Nanobody replacements against Emticicia N-(5'-phosphoribosyl)anthranilate isomerase

The target is N-(5'-phosphoribosyl)anthranilate isomerase from Emticicia: MALQTLVKVSNITNLSDARYCAGMGVEMIGFVMDKFSNDYTPPEKLKEIQSWVAGVQIVGETETTDYDEVIALLQNYEIDLLQIADPGLLPRIADAGKPIILKIQAESAYLEDYLKLYGSFVEYFLIEGEELSDFFLFRLKEYAQEYPVILGFGIDAHKIHELLTDTSIKGIALKGTHEIRPGYKDYDELSEILELLEID

The starting nanobody, numbered sequentially along its chain, is: QVQLVESGGGLVQVGGSLRLSCVVSGSADNILLMGWYRQAPGKRREMVADIRSSGGTDYAGSVKGRFTISRDNAKKTSYLQMNNVKPEDTGVYYCRLLTLYGYWGQGTQVTVSS

This is the structural model for those sequences.
Amino acid sequence: MALQTLVKVSNITNLSDARYCAGMGVEMIGFVMDKFSNDYTPPEKLKEIQSWVAGVQIVGETETTDYDEVIALLQNYEIDLLQIADPGLLPRIADAGKPIILKIQAESAYLEDYLKLYGSFVEYFLIEGEELSDFFLFRLKEYAQEYPVILGFGIDAHKIHELLTDTSIKGIALKGTHEIRPGYKDYDELSEILELLEID
Amino acid sequence: QVQLVESGGGLVQVGGSLRLSCVVSGSADNILLMGWYRQAPGKRREMVADIRSSGGTDYAGSVKGRFTISRDNAKKTSYLQMNNVKPEDTGVYYCRLLTLYGYWGQGTQVTVSS
């Protein structure tokens, strides 16, 4: 299955979601590598999940600010891309051999500085935020022309095609869901957006 | 070689004040920001405050209105003024410098007692 834009699904916690995303044509699925997170996936669990999915890239996600922790994570996890939130790590990990996603906050006073300074170190900027305002959409249109942006917030099924028409974003990021009960998932929000993005 | 040295940590009573200092030594060109993070045992290091070279500031919600960050460019020093401290402010405070690279100090302990 092919989608009209790149889709990343963040915070995947289980095999069912991973297989669903791969089957729907999602390009990247993200697993949280931070032990402090409620969405934590240990290395052995990720390896098991990877043995049952194909056609999707694996993103290891971390909020750490610690270079030695990043190196340990890269040694213990088999991932295709690394997502970090601390730009100060980028020059040191650029030689680690993994494409990098830098997650940044739309509300950050440093957003434009990060885009300009770190653009050559990253495969994508993933922009998260609280509210997708008209003011930010105007700024996003400008950013996406120069930088490889994935929009990770304010994705609205009613406006997704307008968003893709009006901006040059590389893609969108959505979040995975928790199991409601054994073997059952609430895919309604995720599936609605993915179905609207299907290429007929 | 860039080094960051924190000072001013220690024991402070609830409702009291403390001032932390961080001196940058070595060649640190193109400073984007100077900042302070803190870490309680078993928790991840969290941002407390940062200040741009132009003077703009940002604060964690839990300290806004109580802490003030400032800098002295001539002395290559940042300051964290901690007022009306609370028990949850206890932790190791780390100085942060961001150029292209991120730099950290060794940390200074702040302990808030009743």

Every structure and reported effect here comes from computation, not measurement.

The first step, N30G+R52F, gives a predicted loss in affinity. In the binder's CDR2, R52 hydrogen-bonds to the backbone of target A109, rests against Y110 and forms a salt bridge with D113. Phenylalanine keeps only the Y110 contact, while binder L32 loses target D113 and binder D50 stops packing on Y110. The lost polar contacts may contribute, since CDR1 position 30 makes no steady contact either way, but the replacements are not separated.

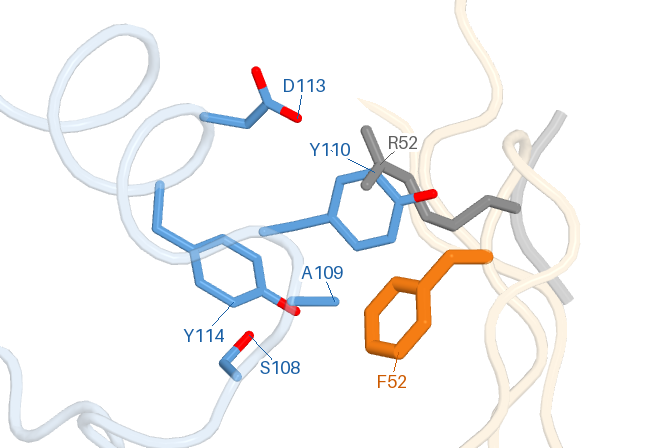
R52F beside target A109, Y110 and D113, with the old side chain gray, the new one orange and target residues blue. The close-ups each come from a single predicted structure, whose polar contacts are dashed; a bond that most other predictions lack is treated as absent in the text.

L100Y+Y101D sharply lowers predicted affinity. In CDR3, L100 sits among target P91, L117, Y118 and F121, with a backbone hydrogen bond to Y118, and Y101 lies against target P91 and R92. The variant has no reliable modelled placement. A larger ring may crowd this hydrophobic patch, and aspartate offers little surface to lay against proline.

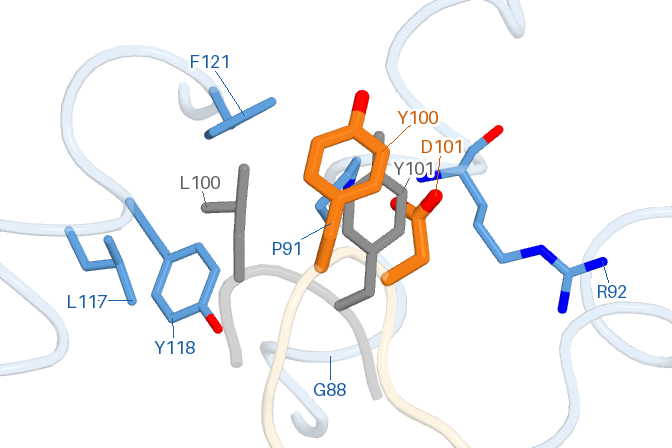
L100Y+Y101D overlaid on the earlier pose, near target P91, R92, Y118 and F121.

Between the working design and I51F+R52N, the working design is predicted to bind far better. Binder I51 only grazes target Y110, and asparagine at 52 lacks arginine's reach and charge. The model cannot place the variant with confidence, so it is unclear whether the added bulk or the shorter side chain matters more.

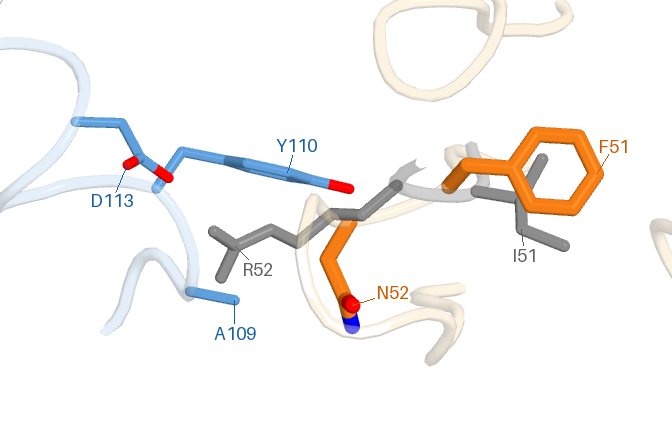
I51F+R52N overlaid on the earlier pose, near target A109, Y110 and D113.

L98I+L100R leaves a much weaker predicted binder. CDR3 position 98 touches the target only lightly with either residue, but arginine at 100 keeps just F121 of the leucine's partners. Binder T99 and G102 lose their backbone hydrogen bonds to target Y118 and G88, and Y101 loses target R92. A charge in the hydrophobic patch plausibly unseats the loop.

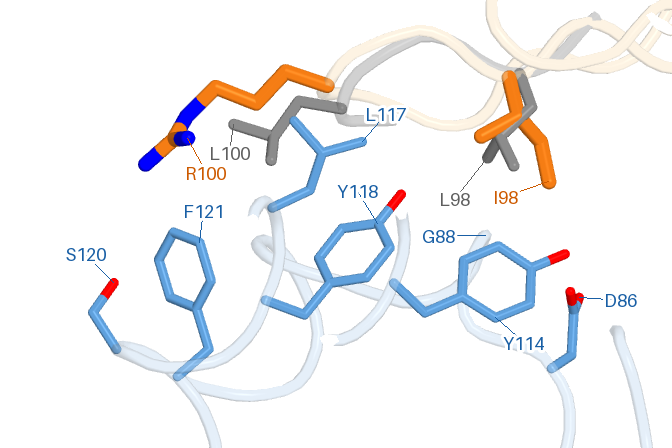
L98I+L100R near target G88, L117, Y118 and F121.

Compared with the working design, L98Y+G102S shows a large loss of predicted affinity. Binder L98 brushes target G88, Y114 and Y118, while G102 bonds backbone to backbone with G88. That close approach may leave little room for larger side chains, although the variant's pose is too uncertain to tell.

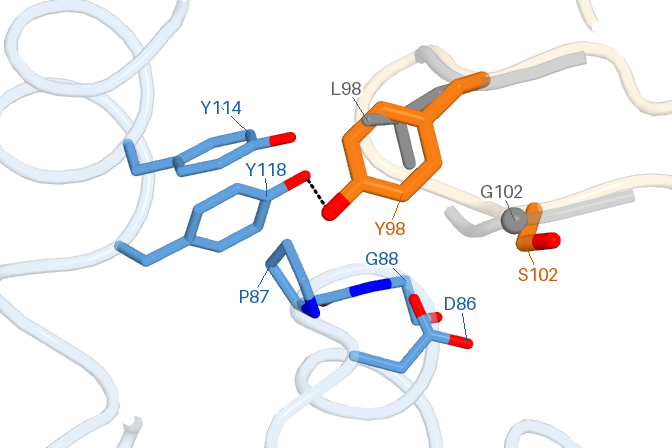
L98Y+G102S near target G88, Y114 and Y118.

For R96S+Y101W, the prediction is a large drop in affinity. Serine cannot reproduce the salt bridge from CDR3's R96 to target D86, and tryptophan enlarges the ring facing target P91 and R92. Either could be costly, and no dependable pose emerges to distinguish them.

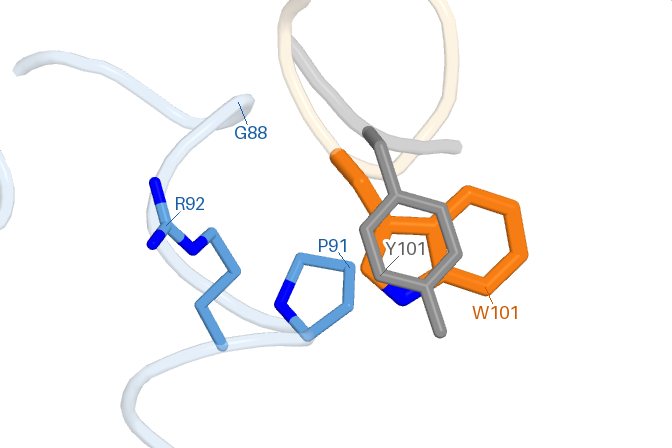
Y101W overlaid on the earlier pose, near target G88, P91 and R92.

Y101F+G102E greatly reduces predicted affinity, again without a settled pose. Phenylalanine removes only the hydroxyl from the ring on target P91 and R92. Glutamate is the more drastic change, adding bulk and negative charge where the binder's backbone meets target G88, near the acidic D86. It is a reasonable suspect, but is not tested alone.

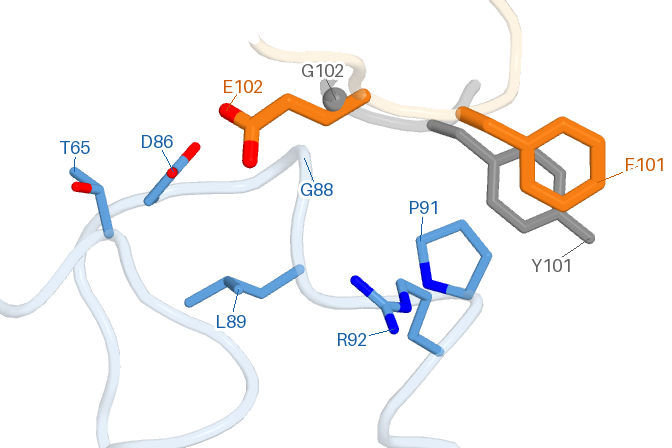
Y101F+G102E overlaid on the earlier pose, near target D86, G88, P91 and R92.

Of the working design and R52W+L100Y, the better predicted binder is the working design, by a wide margin. Large aromatics replace both the arginine beside target Y110 and the leucine beside target Y118. Crowding at either site is possible, but the new contacts cannot be modelled reliably.

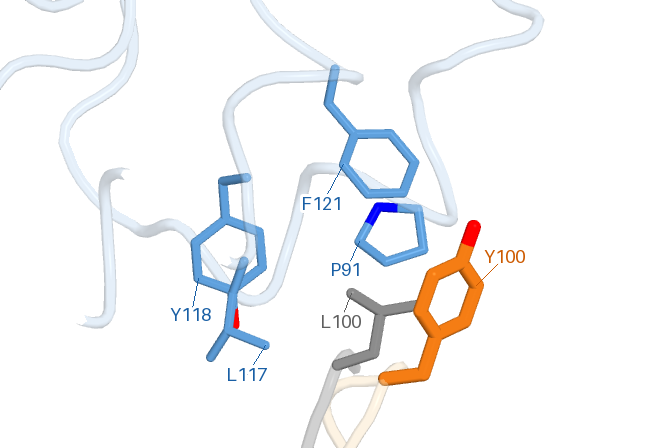
L100Y near target P91, L117, Y118 and F121.

L33Y+S53T makes the nanobody a stronger predicted binder. CDR1 position 33 lies against target Y110 before and after, and CDR2 position 53 has no steady contact in either form. A tyrosine may fit that aromatic neighbor better than leucine, though the contacts alone do not explain the gain. Both replacements enter the working design. In its model, binder R52 retains only its packing on Y110, L98 rests on target Y114, and L100 no longer packs on target L117.

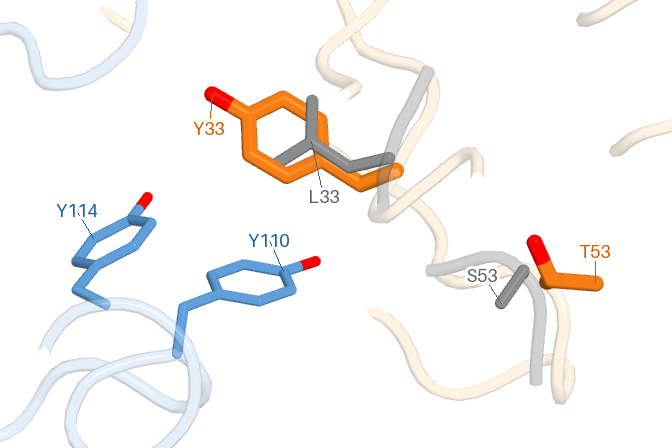
L33Y+S53T near target Y110 and Y114.

Relative to this new working design, L32F+Y101N shows a steep fall in predicted affinity. CDR1's L32 nestles against target Y110, D113 and Y114, where a rigid ring may not fit, and asparagine removes the aromatic face that meets target P91 and R92. The variant cannot be positioned with confidence, so both explanations remain guesses.

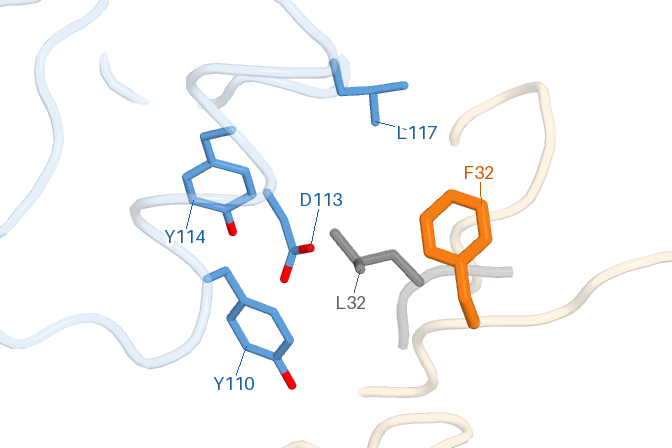
L32F overlaid on the earlier pose, near target Y110, D113 and Y114.

D50E+L100Y brings a large predicted loss in affinity. CDR2's D50 hydrogen-bonds to target Y110 and packs against it, whereas the longer glutamate hardly reaches a contact. Tyrosine at 100 keeps target P91, F121 and the backbone bond to Y118, but stops packing on Y118. Binder L32 also loses target Y110 and Y114, and Y101 loses target R92. Lengthening these side chains seems to disturb the fit across both patches.

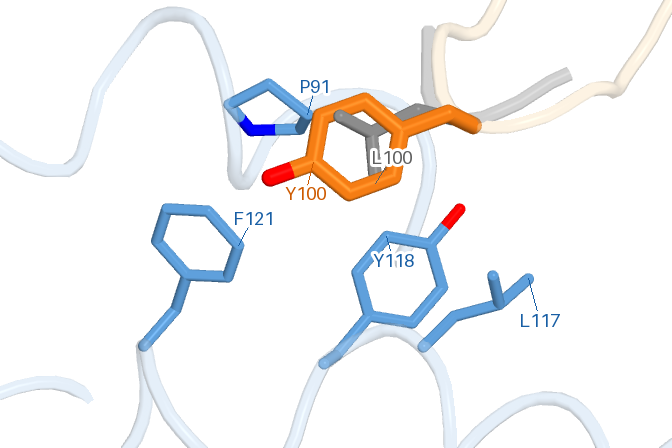
L100Y beside target P91, L117, Y118 and F121.

Y33V+T99A cuts predicted affinity heavily. Valine still touches target Y110, alanine keeps the backbone hydrogen bond to target Y118, and binder R52 even gains a contact with target A109. The contacts do not account for the loss. Smaller side chains may cover less surface or support the loops less well.

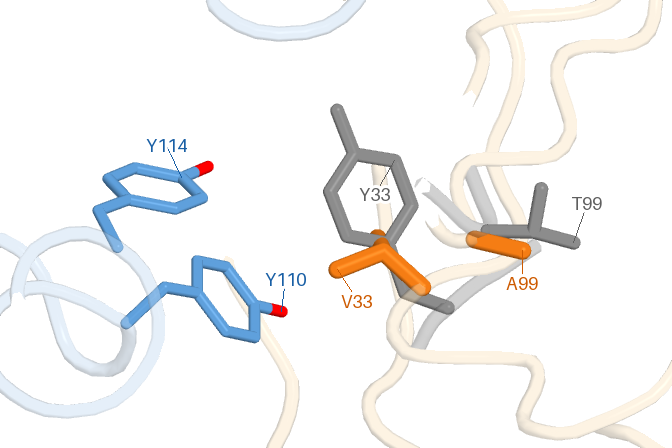
Y33V+T99A near target Y110 and Y114.

Between the working design and L98K+Y101F, the predictions strongly favor the working design. Lysine puts a charge where leucine rests on target Y114, and the ring facing target P91 and R92 loses its hydroxyl. No trustworthy pose results. Y101F has now fared badly with different partners, so even this conservative replacement cannot be assumed harmless.

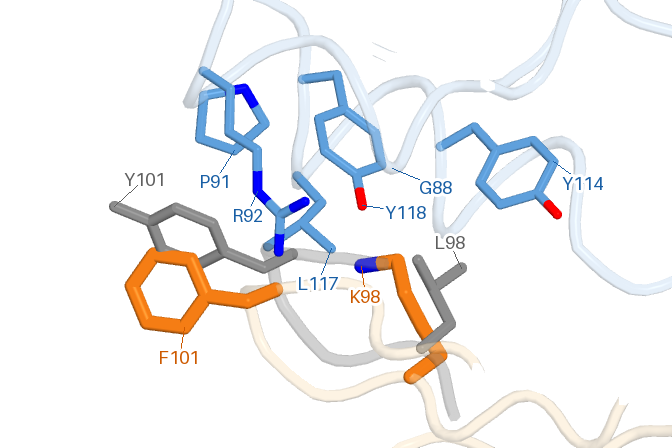
L98K+Y101F overlaid on the earlier pose, near target P91, R92 and Y114.

L100I+Y103F leaves predicted binding about as strong as before. Isoleucine gives up target P91 but keeps F121 and both the packing and the backbone bond with Y118. CDR3 position 103 loses a glancing contact with target R92, and binder R52 gains a hydrogen bond to target Y110. The patch appears to tolerate another aliphatic residue of leucine's size. Neither replacement is carried forward.

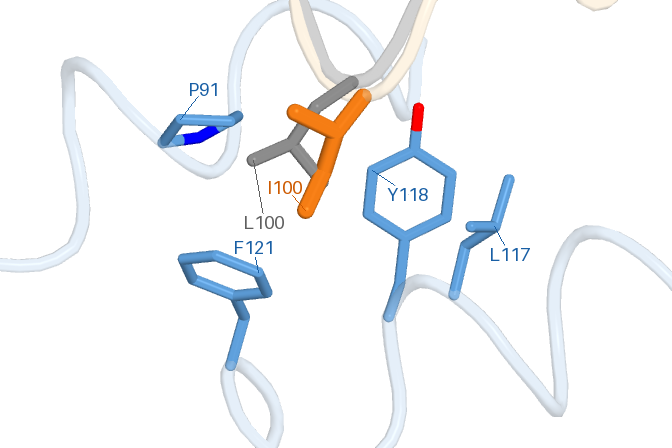
L100I near target P91, L117, Y118 and F121.

Against the working design, R52G+G56A shows a gain in predicted affinity. Glycine trades arginine's packing on target Y110 for a backbone hydrogen bond to it, and alanine at CDR2 position 56 newly brushes target A109 and Y110. Framework R45 also gains hydrogen bonds to the side chain and backbone of target T65. Removing a side chain may let CDR2 settle closer, which would fit the poorer results with larger replacements at 52, though the credit belongs to the pair. Both join the working design.

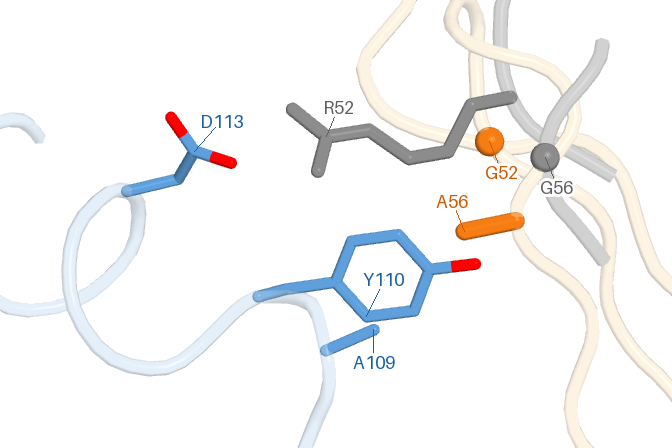
R52G+G56A near target A109, Y110 and D113.

L32F+G102R produces a large loss of predicted affinity and no credible pose. It adds bulk both where binder L32 meets target Y110, D113 and Y114 and where G102 meets the backbone of target G88. Every variant changing either position has fared badly, suggesting tight spaces, although each also carries another replacement.

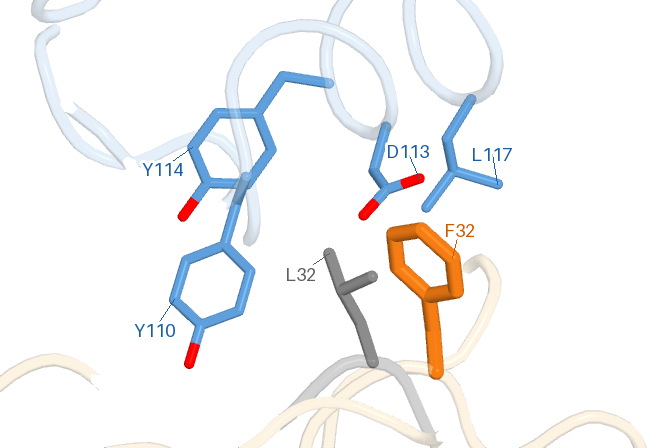
L32F near target Y110, D113, Y114 and L117.

The best design overall carries L33Y+R52G+S53T+G56A. It is predicted to bind far better than the starting nanobody, with a confidently modelled interface: QVQLVESGGGLVQVGGSLRLSCVVSGSADNILYMGWYRQAPGKRREMVADIGTSGATDYAGSVKGRFTISRDNAKKTSYLQMNNVKPEDTGVYYCRLLTLYGYWGQGTQVTVSS

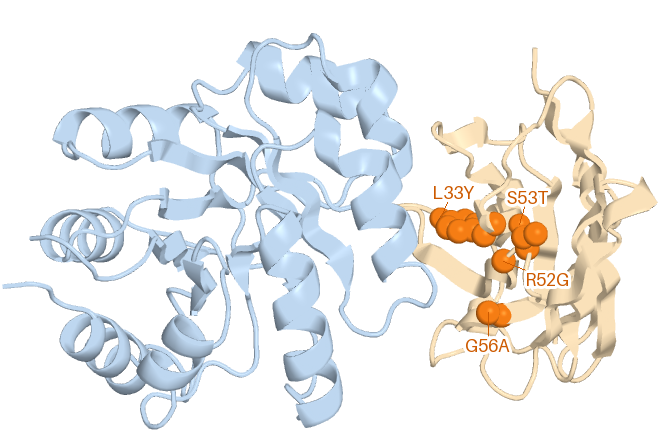
The whole final complex, with the target pale blue, the binder pale orange and side chains that differ from the start shown as orange spheres.

For this target, the predictions favor a binder that surrounds target Y110, using leucine at 32 and tyrosine at 33 for packing, aspartate at 50 for a hydrogen bond, and glycine at 52 for a backbone bond. Threonine at 53 and alanine at 56 accompany the gains without being shown to cause them. The arginine at 52 and its salt bridge to target D113 appear dispensable.

In CDR3, they favor leucine, or perhaps isoleucine, at 100 in the hydrophobic patch around target Y118 and F121, tyrosine at 101 against target P91 and R92, and arginine at 96 opposite target D86. L98 is best kept, along with T99 and G102, whose backbones bond to target Y118 and G88. The framework contributes R44 on target D34, F36 and E63, including a salt bridge to D34, and R45 and W104 on target T65; none of these is varied.

The predictions argue against tyrosine or arginine at binder position 100, aromatics at 32 or 52, any side chain at 102, a longer acid at 50, and replacing Y101. All these cautions rest on paired replacements, so they point to likely risks without establishing the cost of any single one.